A nanobody against a bacterial thioredoxin-like protein

A tyrosine stands out from a helix on the target, a bacterial thioredoxin-like fold domain-containing protein. Several side chains of the starting nanobody gather around it, while the nanobody's third binding loop, CDR3, runs along neighbouring target loops.

The target sequence: MIIKILGPGCRNCRNLEKNTREALASLGIDAGIEAVTDYAQIAGYGLMQTPGLVVDGQLVLAGKVPSTEELTTILSSR

The starting nanobody: QVQLQESGGGLVQAGGSLRLSCAVSGSIFSIHYMGWYRQAPGKQREFVASIAIDQPDKYRDSVKGRFTISRDNAKNTVYLQMNSLKPEDTAVYYCNALVRLLDSDDFPNFYWGQGTQVTVSS

Predicted structure:
């Protein structure tokens, strides 16, 4: 599982990363998280809002920072 | 709401020039990024040029030296000056912007224009 956080490094981007790490830990999943901050690369994913969460090359959410519990549900359904 | 309005496309002979414009309207606090992308029939959309408040101007290698991106902050408008046009530059050109709204919630949004056709004849 390869996870990318799309965004320019704002507070919401950091909070999304934090909650995603907590969700992965609760699921027992060992996955790397990469921050993508280059605006041109971010736009290439086709997201409508930042931050975005990409899981194994697919954009799964954008423009929100779900709770750790919500992210656990999102990540476990994949 | 934010709208992007593209203009300046058309038909031009090889070696000619066009100037594309993209005006951003709406309740805007700040524009973090503006970019041009293009898509030829049967191909994936590709990056052309960008301008951002905290990153250097960027160009696709194949247009570097021929295209110049610029911005008029007072008008919230980005321009793409396209010189020495070639038939391979034929595509629909899309404007893209990352915009923070006046009632900001720290979620800057991407907006896309509808595209403007550029056709370069040999």
């Amino acid at each position: 599982m390869i996870i990318k956080i799309l965004g320019p490094g704002c507070r919401n981007c950091r909070n999304l990363e934090k909650n995603t790490r907590e969700a992965l830990a609760s699921l027992g999943i060992d996955a790397g998280i990469e921050a993508v901050t280059d605006y041109a690369q971010i736009a290439g994913y086709g997201l409508m809002q930042t931050p975005g969460l990409v899981v194994d090359g697919q954009l799964v959410l954008a423009g929100k920072v779900p709770s750790t519990e919500e992210l656990t549900t999102i990540l476990s359904s994949r | 709401q934010v709208q992007l309005q593209e203009s300046g496309g058309g038909l031009v002979q090889a070696g000619g020039s066009l100037r594309l414009s993209c005006a951003v309207s709406g309740s805007i606090f700040s524009i973090h990024y503006m970019g041009w992308y293009r898509q030829a029939p049967g191909k994936q959309r590709e990056f052309v040029a960008s301008i951002a408040i905290d990153q250097p101007d960027k160009y696709r290698d194949s247009v570097k030296g021929r295209f110049t991106i610029s911005r008029d902050n007072a008008k919230n408008t980005v321009y793409l000056q396209m010189n020495s046009l070639k038939p391979e530059d034929t595509a629909v050109y899309y404007c893209n912007a990352l915009v923070r709204l006046l009632d900001s919630d720290d979620f800057p949004n991407f907006y896309w224009g509808q595209g403007t056709q550029v056709t370069v004849s040999s």

All structures and binding effects here come from computation, with none measured in an experiment. Residues are numbered sequentially along each chain, without an antibody numbering scheme. Every mutation is made in the nanobody and compared with the baseline, the best design so far.

Problem: What does L98P do in CDR3?

Solution: It gives a poorer predicted binder. Leu98 rests against the target's Tyr39, but the proline variant cannot be placed reliably, so its contacts are unknown.

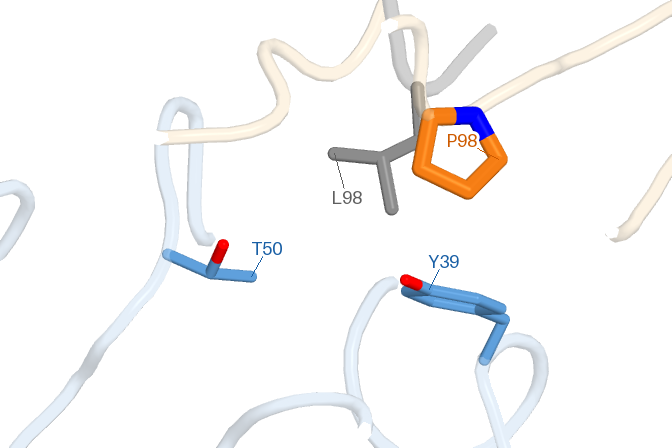
L98P near the target's Tyr39 and Thr50, with the old side chain gray, the new one orange and target residues blue. Throughout, dashed lines are the polar contacts of just the one model drawn; the text counts only contacts that most of the models share.

Problem: How does Y33I fare in CDR1?

Solution: It is predicted to be damaging. Tyr33 touches the target's Tyr39 and Ala40. Isoleucine offers less surface, but the modelled pose is too uncertain to support an explanation.

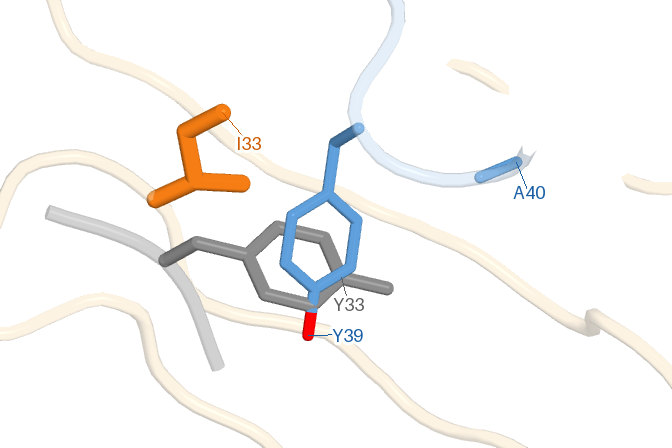
Y33I beside the target's Tyr39 and Ala40.

Problem: What follows from F107H in CDR3?

Solution: It is predicted to be tolerated, though with an unreliable pose. Phe107 lies against the target's Asn12, Pro51, Gly63, Lys64 and Val65; whether histidine does likewise remains open. The starting design is still the baseline.

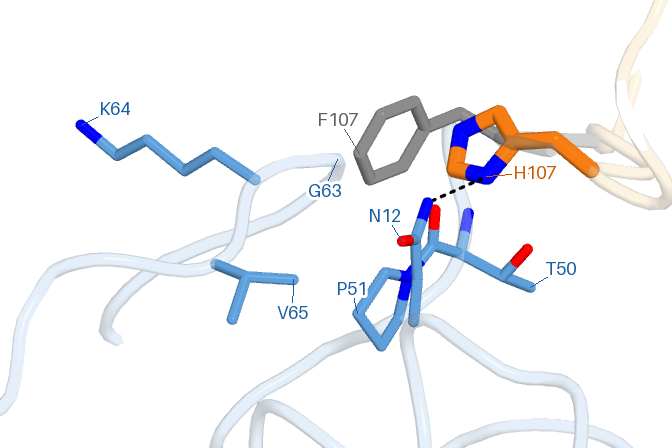
F107H with the target's Asn12, Pro51 and Gly63 to Val65.

Problem: What happens with H32I in CDR1?

Solution: The variant is a better predicted binder and becomes the baseline. His32 only grazes the target's Tyr39, whereas isoleucine settles against it. A nonpolar side chain plausibly suits the aromatic ring better.

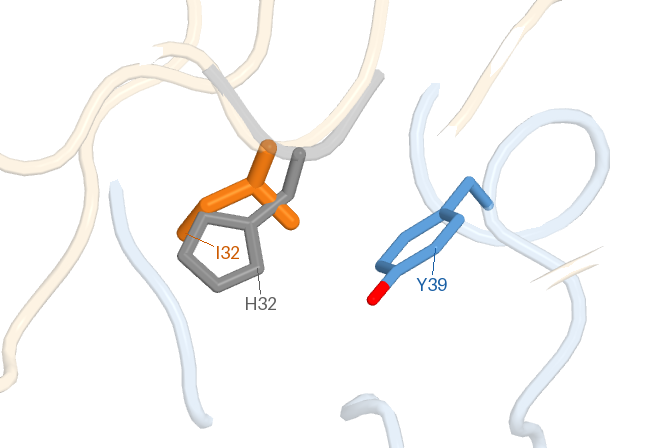
H32I next to the target's Tyr39.

Problem: How does P108D in CDR3 compare?

Solution: It is predicted to be strongly advantageous and is carried forward. Asp108 keeps proline's backbone pairing with the target's Thr50 and has a further backbone hydrogen bond to that residue. Leu98 now also reaches Thr50, while Phe107 gains contact and a backbone hydrogen bond with the target's Gln49. Unlike proline, aspartate has a backbone NH and no constraining ring, which may help the loop settle.

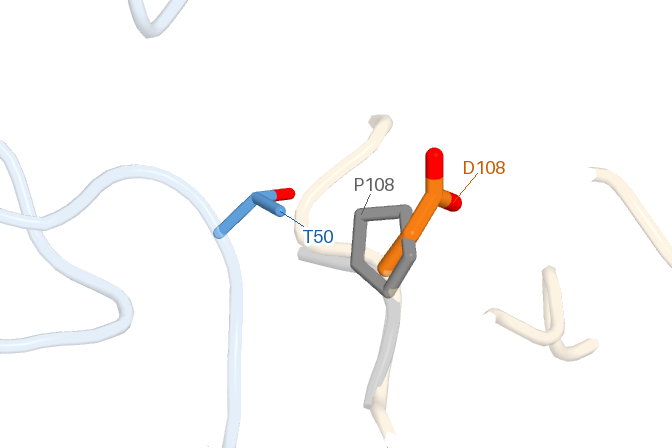
P108D alongside the target's Thr50.

Problem: What is the effect of D105N in CDR3?

Solution: The predicted binding is about the same, and the baseline stands. Asp105 forms a salt bridge with the target's Arg11 and a backbone hydrogen bond to its Asn12. Asparagine keeps the latter and hydrogen-bonds to Arg11, apparently making up for the lost charge.

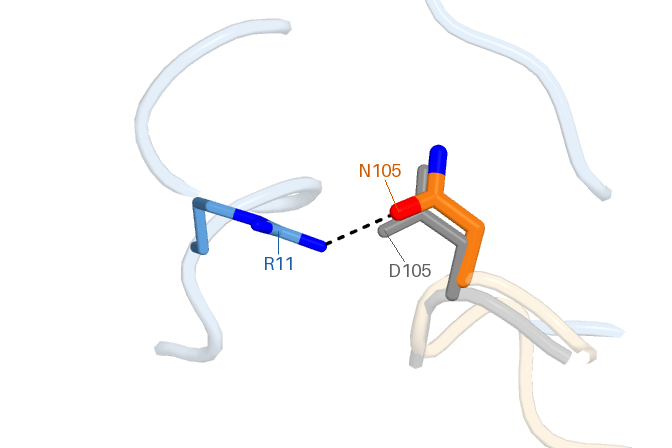
D105N facing the target's Arg11.

Problem: What does L98F bring?

Solution: A much poorer predicted binder results. Leu98 touches the target's Tyr39 and Thr50; phenylalanine keeps Thr50 but trades Tyr39 for Ile42 and Ala43. Despite some gains elsewhere, the nanobody's Asp54 loses its contact and hydrogen bond with Tyr39, and Asp106 its bond to the target's Asn12. The larger ring probably shifts the interface.

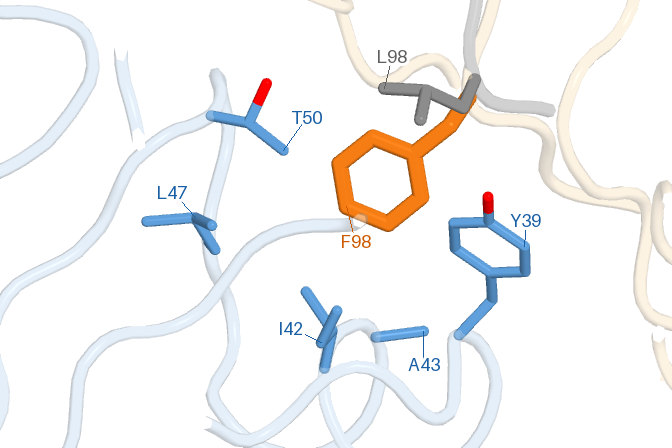
L98F among the target's Tyr39, Ile42, Ala43 and Thr50.

Problem: How does K58R fare in CDR2?

Solution: It is predicted to be tolerated, without gain, so lysine stays. Either positive side chain forms a salt bridge with the target's Asp38.

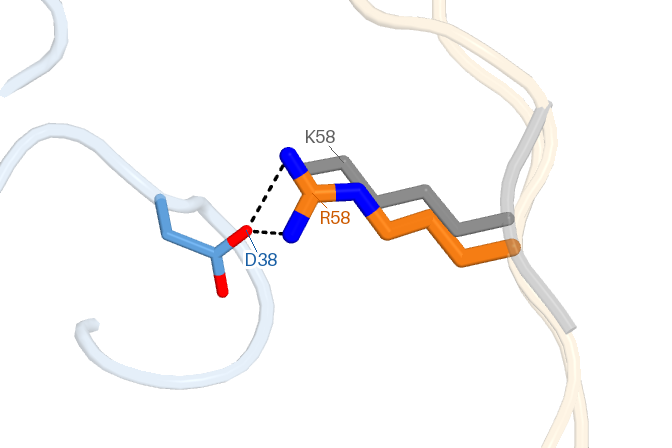
K58R opposite the target's Asp38.

Problem: And what of L98I?

Solution: This mutation is predicted to be severely damaging. Isoleucine keeps the target's Tyr39 but misses Thr50, and the nanobody's Ala52 and Asp54 come away from Tyr39. New contacts from Tyr33 and Phe110 do not compensate. Since proline and phenylalanine also fare worse, leucine's particular shape seems to matter more than hydrophobicity alone.

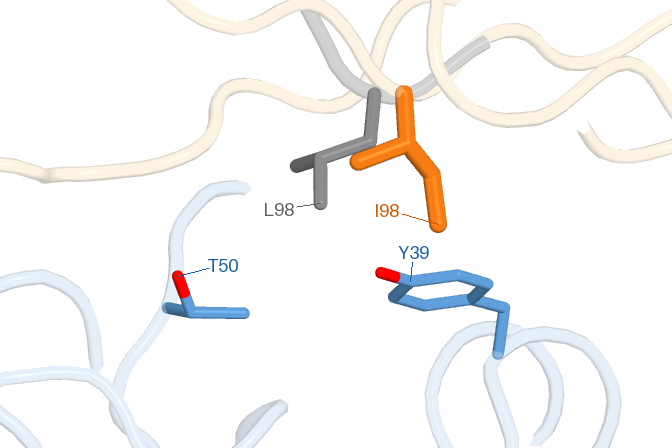
L98I with the target's Tyr39 and Thr50.

Problem: What happens with D108Q?

Solution: The variant is a far poorer predicted binder. Its backbone bonds to the target's Thr50 survive, but Leu98 loses Thr50, Asp105 its salt bridge with the target's Arg11, and Asp106 its bond to the target's Asn12. Either added length or lost charge could be unsettling the loop.

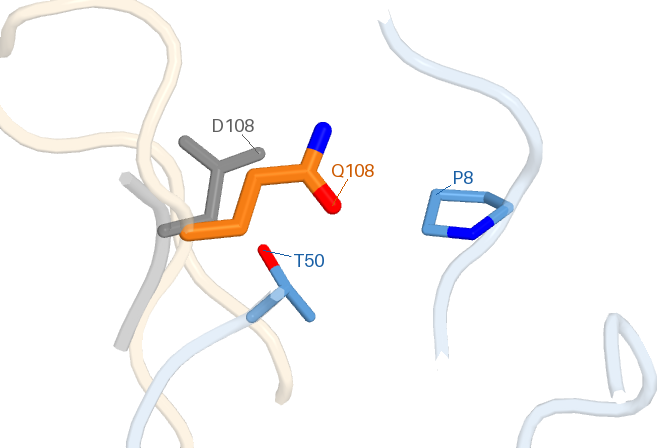
D108Q near the target's Pro8 and Thr50.

Problem: How does D108E compare with the baseline?

Solution: It is predicted to be highly damaging. Glutamate adds a side-chain hydrogen bond to the target's Thr50, and Asp106 gains a salt bridge with the target's Arg11. However, Phe107 loses its bond to Gln49 and its contact with Val65 on the target. Charge is preserved here, so length is the likelier problem shared with glutamine.

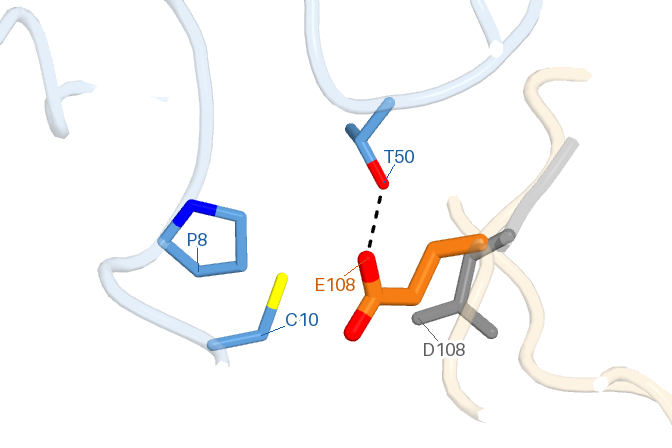
D108E near the target's Pro8, Cys10 and Thr50.

Problem: What does F107L do?

Solution: It makes a much poorer predicted binder. Phe107 spans the target's Asn12, Gln49, Pro51 and Gly63 to Val65. Leucine reaches only Gln49 and Gly63 and loses the backbone bond to Gln49, suggesting that this surface needs a broad, flat ring.

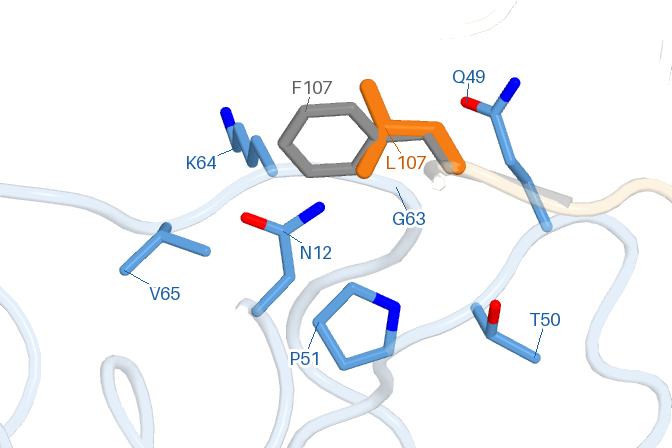
F107L with the target's Asn12, Gln49, Pro51 and Gly63 to Val65.

Problem: What follows from F107T?

Solution: The mutation is predicted to be very damaging. Of the target residues under the ring, threonine touches only Gln49, and Asp105 lets go of the target's Arg11 and Asn12. Gains at Tyr33 and Gln55 do not offset this. A small side chain apparently leaves the loop poorly anchored.

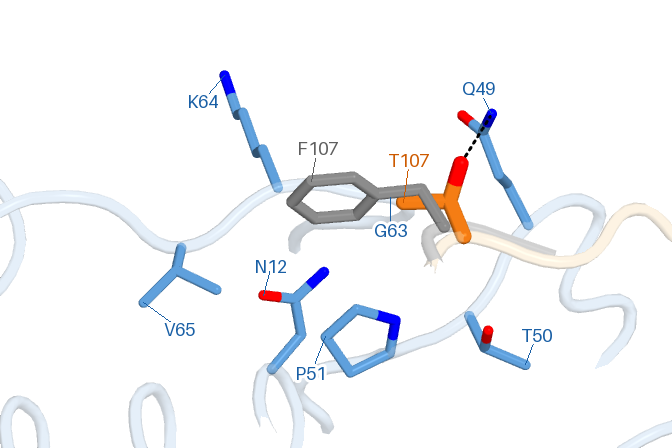
F107T with the target's Asn12, Gln49, Pro51 and Gly63 to Val65.

Problem: How does D106T fare in CDR3?

Solution: It yields a poorer predicted binder. Threonine keeps aspartate's backbone bond to the target's Asn12, but its neighbours suffer: Asp105 loses the target's Arg11 and Asn12, and Phe107 its bond to Gln49. Branching close to the backbone may distort this stretch.

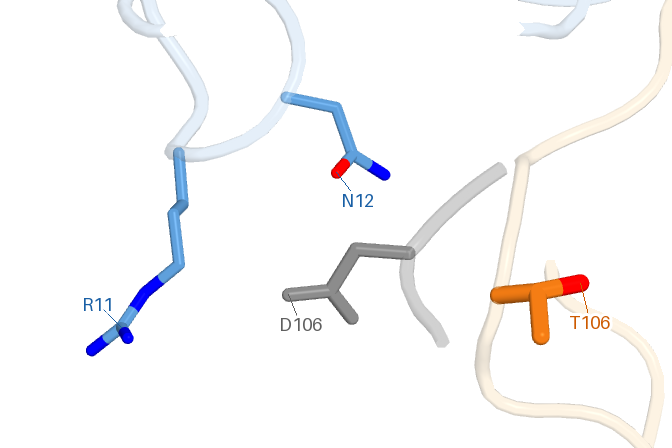
D106T beside the target's Arg11 and Asn12.

Problem: What is the effect of Q55R in CDR2?

Solution: It is predicted to be advantageous and joins the baseline. Like glutamine, arginine lies against the target's Tyr39 and hydrogen-bonds to the backbone of Thr37, but it also reaches the backbone of Pro8. Its long side chain, rich in hydrogen-bond donors, probably suits these target carbonyls. Asp106 also gains a salt bridge with the target's Arg11.

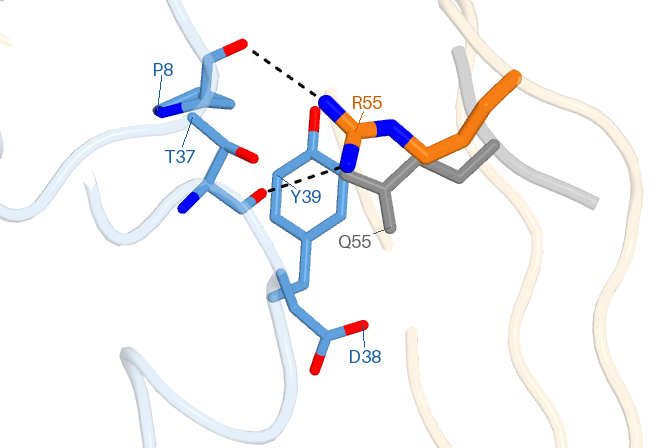
Q55R among the target's Pro8, Thr37, Asp38 and Tyr39.

Problem: What does D106G change?

Solution: It is predicted to be tolerated, and the baseline is kept. Glycine retains the backbone bond to the target's Asn12 but gives up the Arg11 salt bridge. Arg55 also loses its bond to the target's Pro8, and Asp105 its backbone bond to Arg11. The contacts do not explain why this costs so little, though the result fits threonine's trouble being its shape.

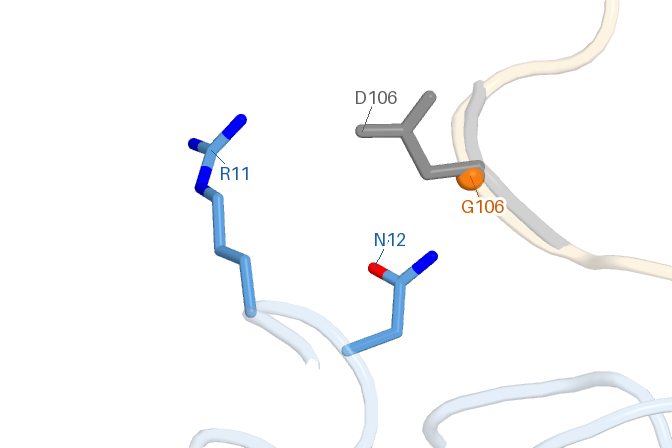
D106G beside the target's Arg11 and Asn12.

Problem: How does Y33I fare on the present baseline?

Solution: Here it is a far poorer predicted binder. Isoleucine still touches the target's Tyr39, but the surroundings rearrange. The nanobody's Tyr37, Phe47 and Ser50 now meet Tyr39, while Ala52 loses it, Asp54 loses its hydrogen bond to it, and Tyr37 leaves the target's Ala40. The ring of Tyr33 may hold the target's tyrosine in register.

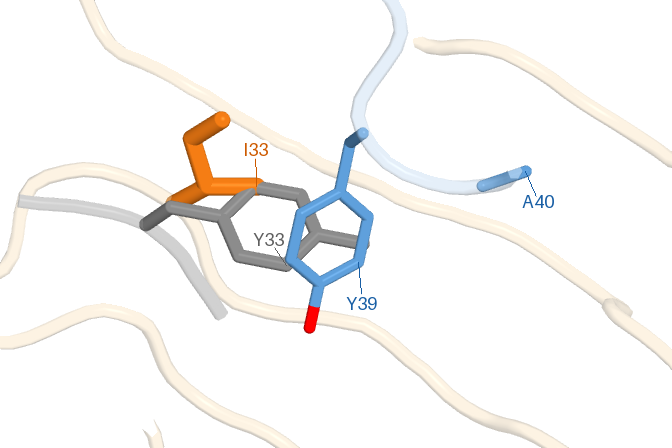
Y33I on the later baseline, with the target's Tyr39 and Ala40.

Problem: What happens with F107Y?

Solution: The mutation is predicted to be tolerated, with no advantage, so phenylalanine stays. Tyrosine covers the same target residues and keeps the backbone bond to Gln49. The ring appears to do the work, with the hydroxyl adding little.

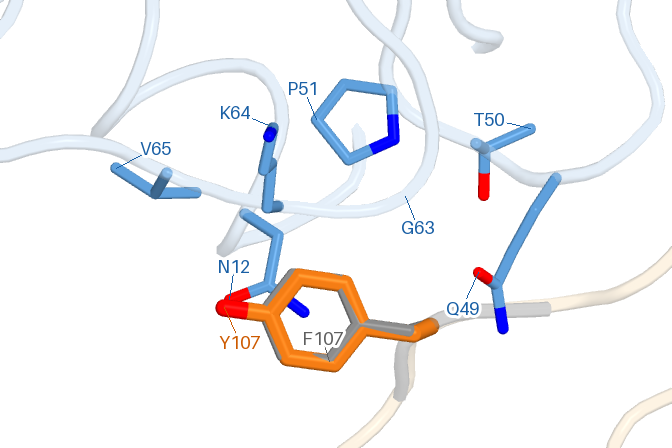
F107Y with the target's Asn12, Gln49, Pro51 and Gly63 to Val65.

The best design overall carries H32I, P108D and Q55R. It is a far better predicted binder than the start, with a confidently modelled interface, although Ile32 is no longer among its clear contacts.

The final nanobody: QVQLQESGGGLVQAGGSLRLSCAVSGSIFSIIYMGWYRQAPGKQREFVASIAIDRPDKYRDSVKGRFTISRDNAKNTVYLQMNSLKPEDTAVYYCNALVRLLDSDDFDNFYWGQGTQVTVSS

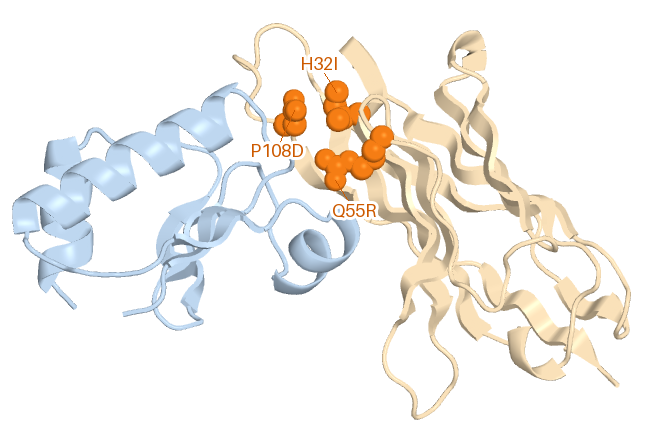
The whole final complex, with the target pale blue, the nanobody pale orange and the mutated side chains as orange spheres.

What does this target want from a binder? Around its Tyr39, the predictions favor an aromatic ring at nanobody position 33, leucine at 98, a hydrogen bond from Asp54 and an arginine at 55 that reaches the target's backbone. Isoleucine is preferred to histidine at 32, and either lysine or arginine at 58 serves the target's Asp38.

Along the target's loops, they favor backbone pairing from a short aspartate at 108 to Thr50 and from Phe110 to Met48, with the nanobody's Asn109 bonding to Gln49. Position 107 needs phenylalanine or tyrosine to cover the patch around the target's Pro51 and Val65; histidine remains uncertain. The individual salt bridges to the target's Arg11 appear dispensable.

The predictions argue against nonaromatic side chains at 107, isoleucine at 33, proline or longer side chains at 108, threonine at 106, and every tested replacement for Leu98. Those that keep their own contacts can still cost their neighbours theirs, so each mutation is best judged across the whole interface.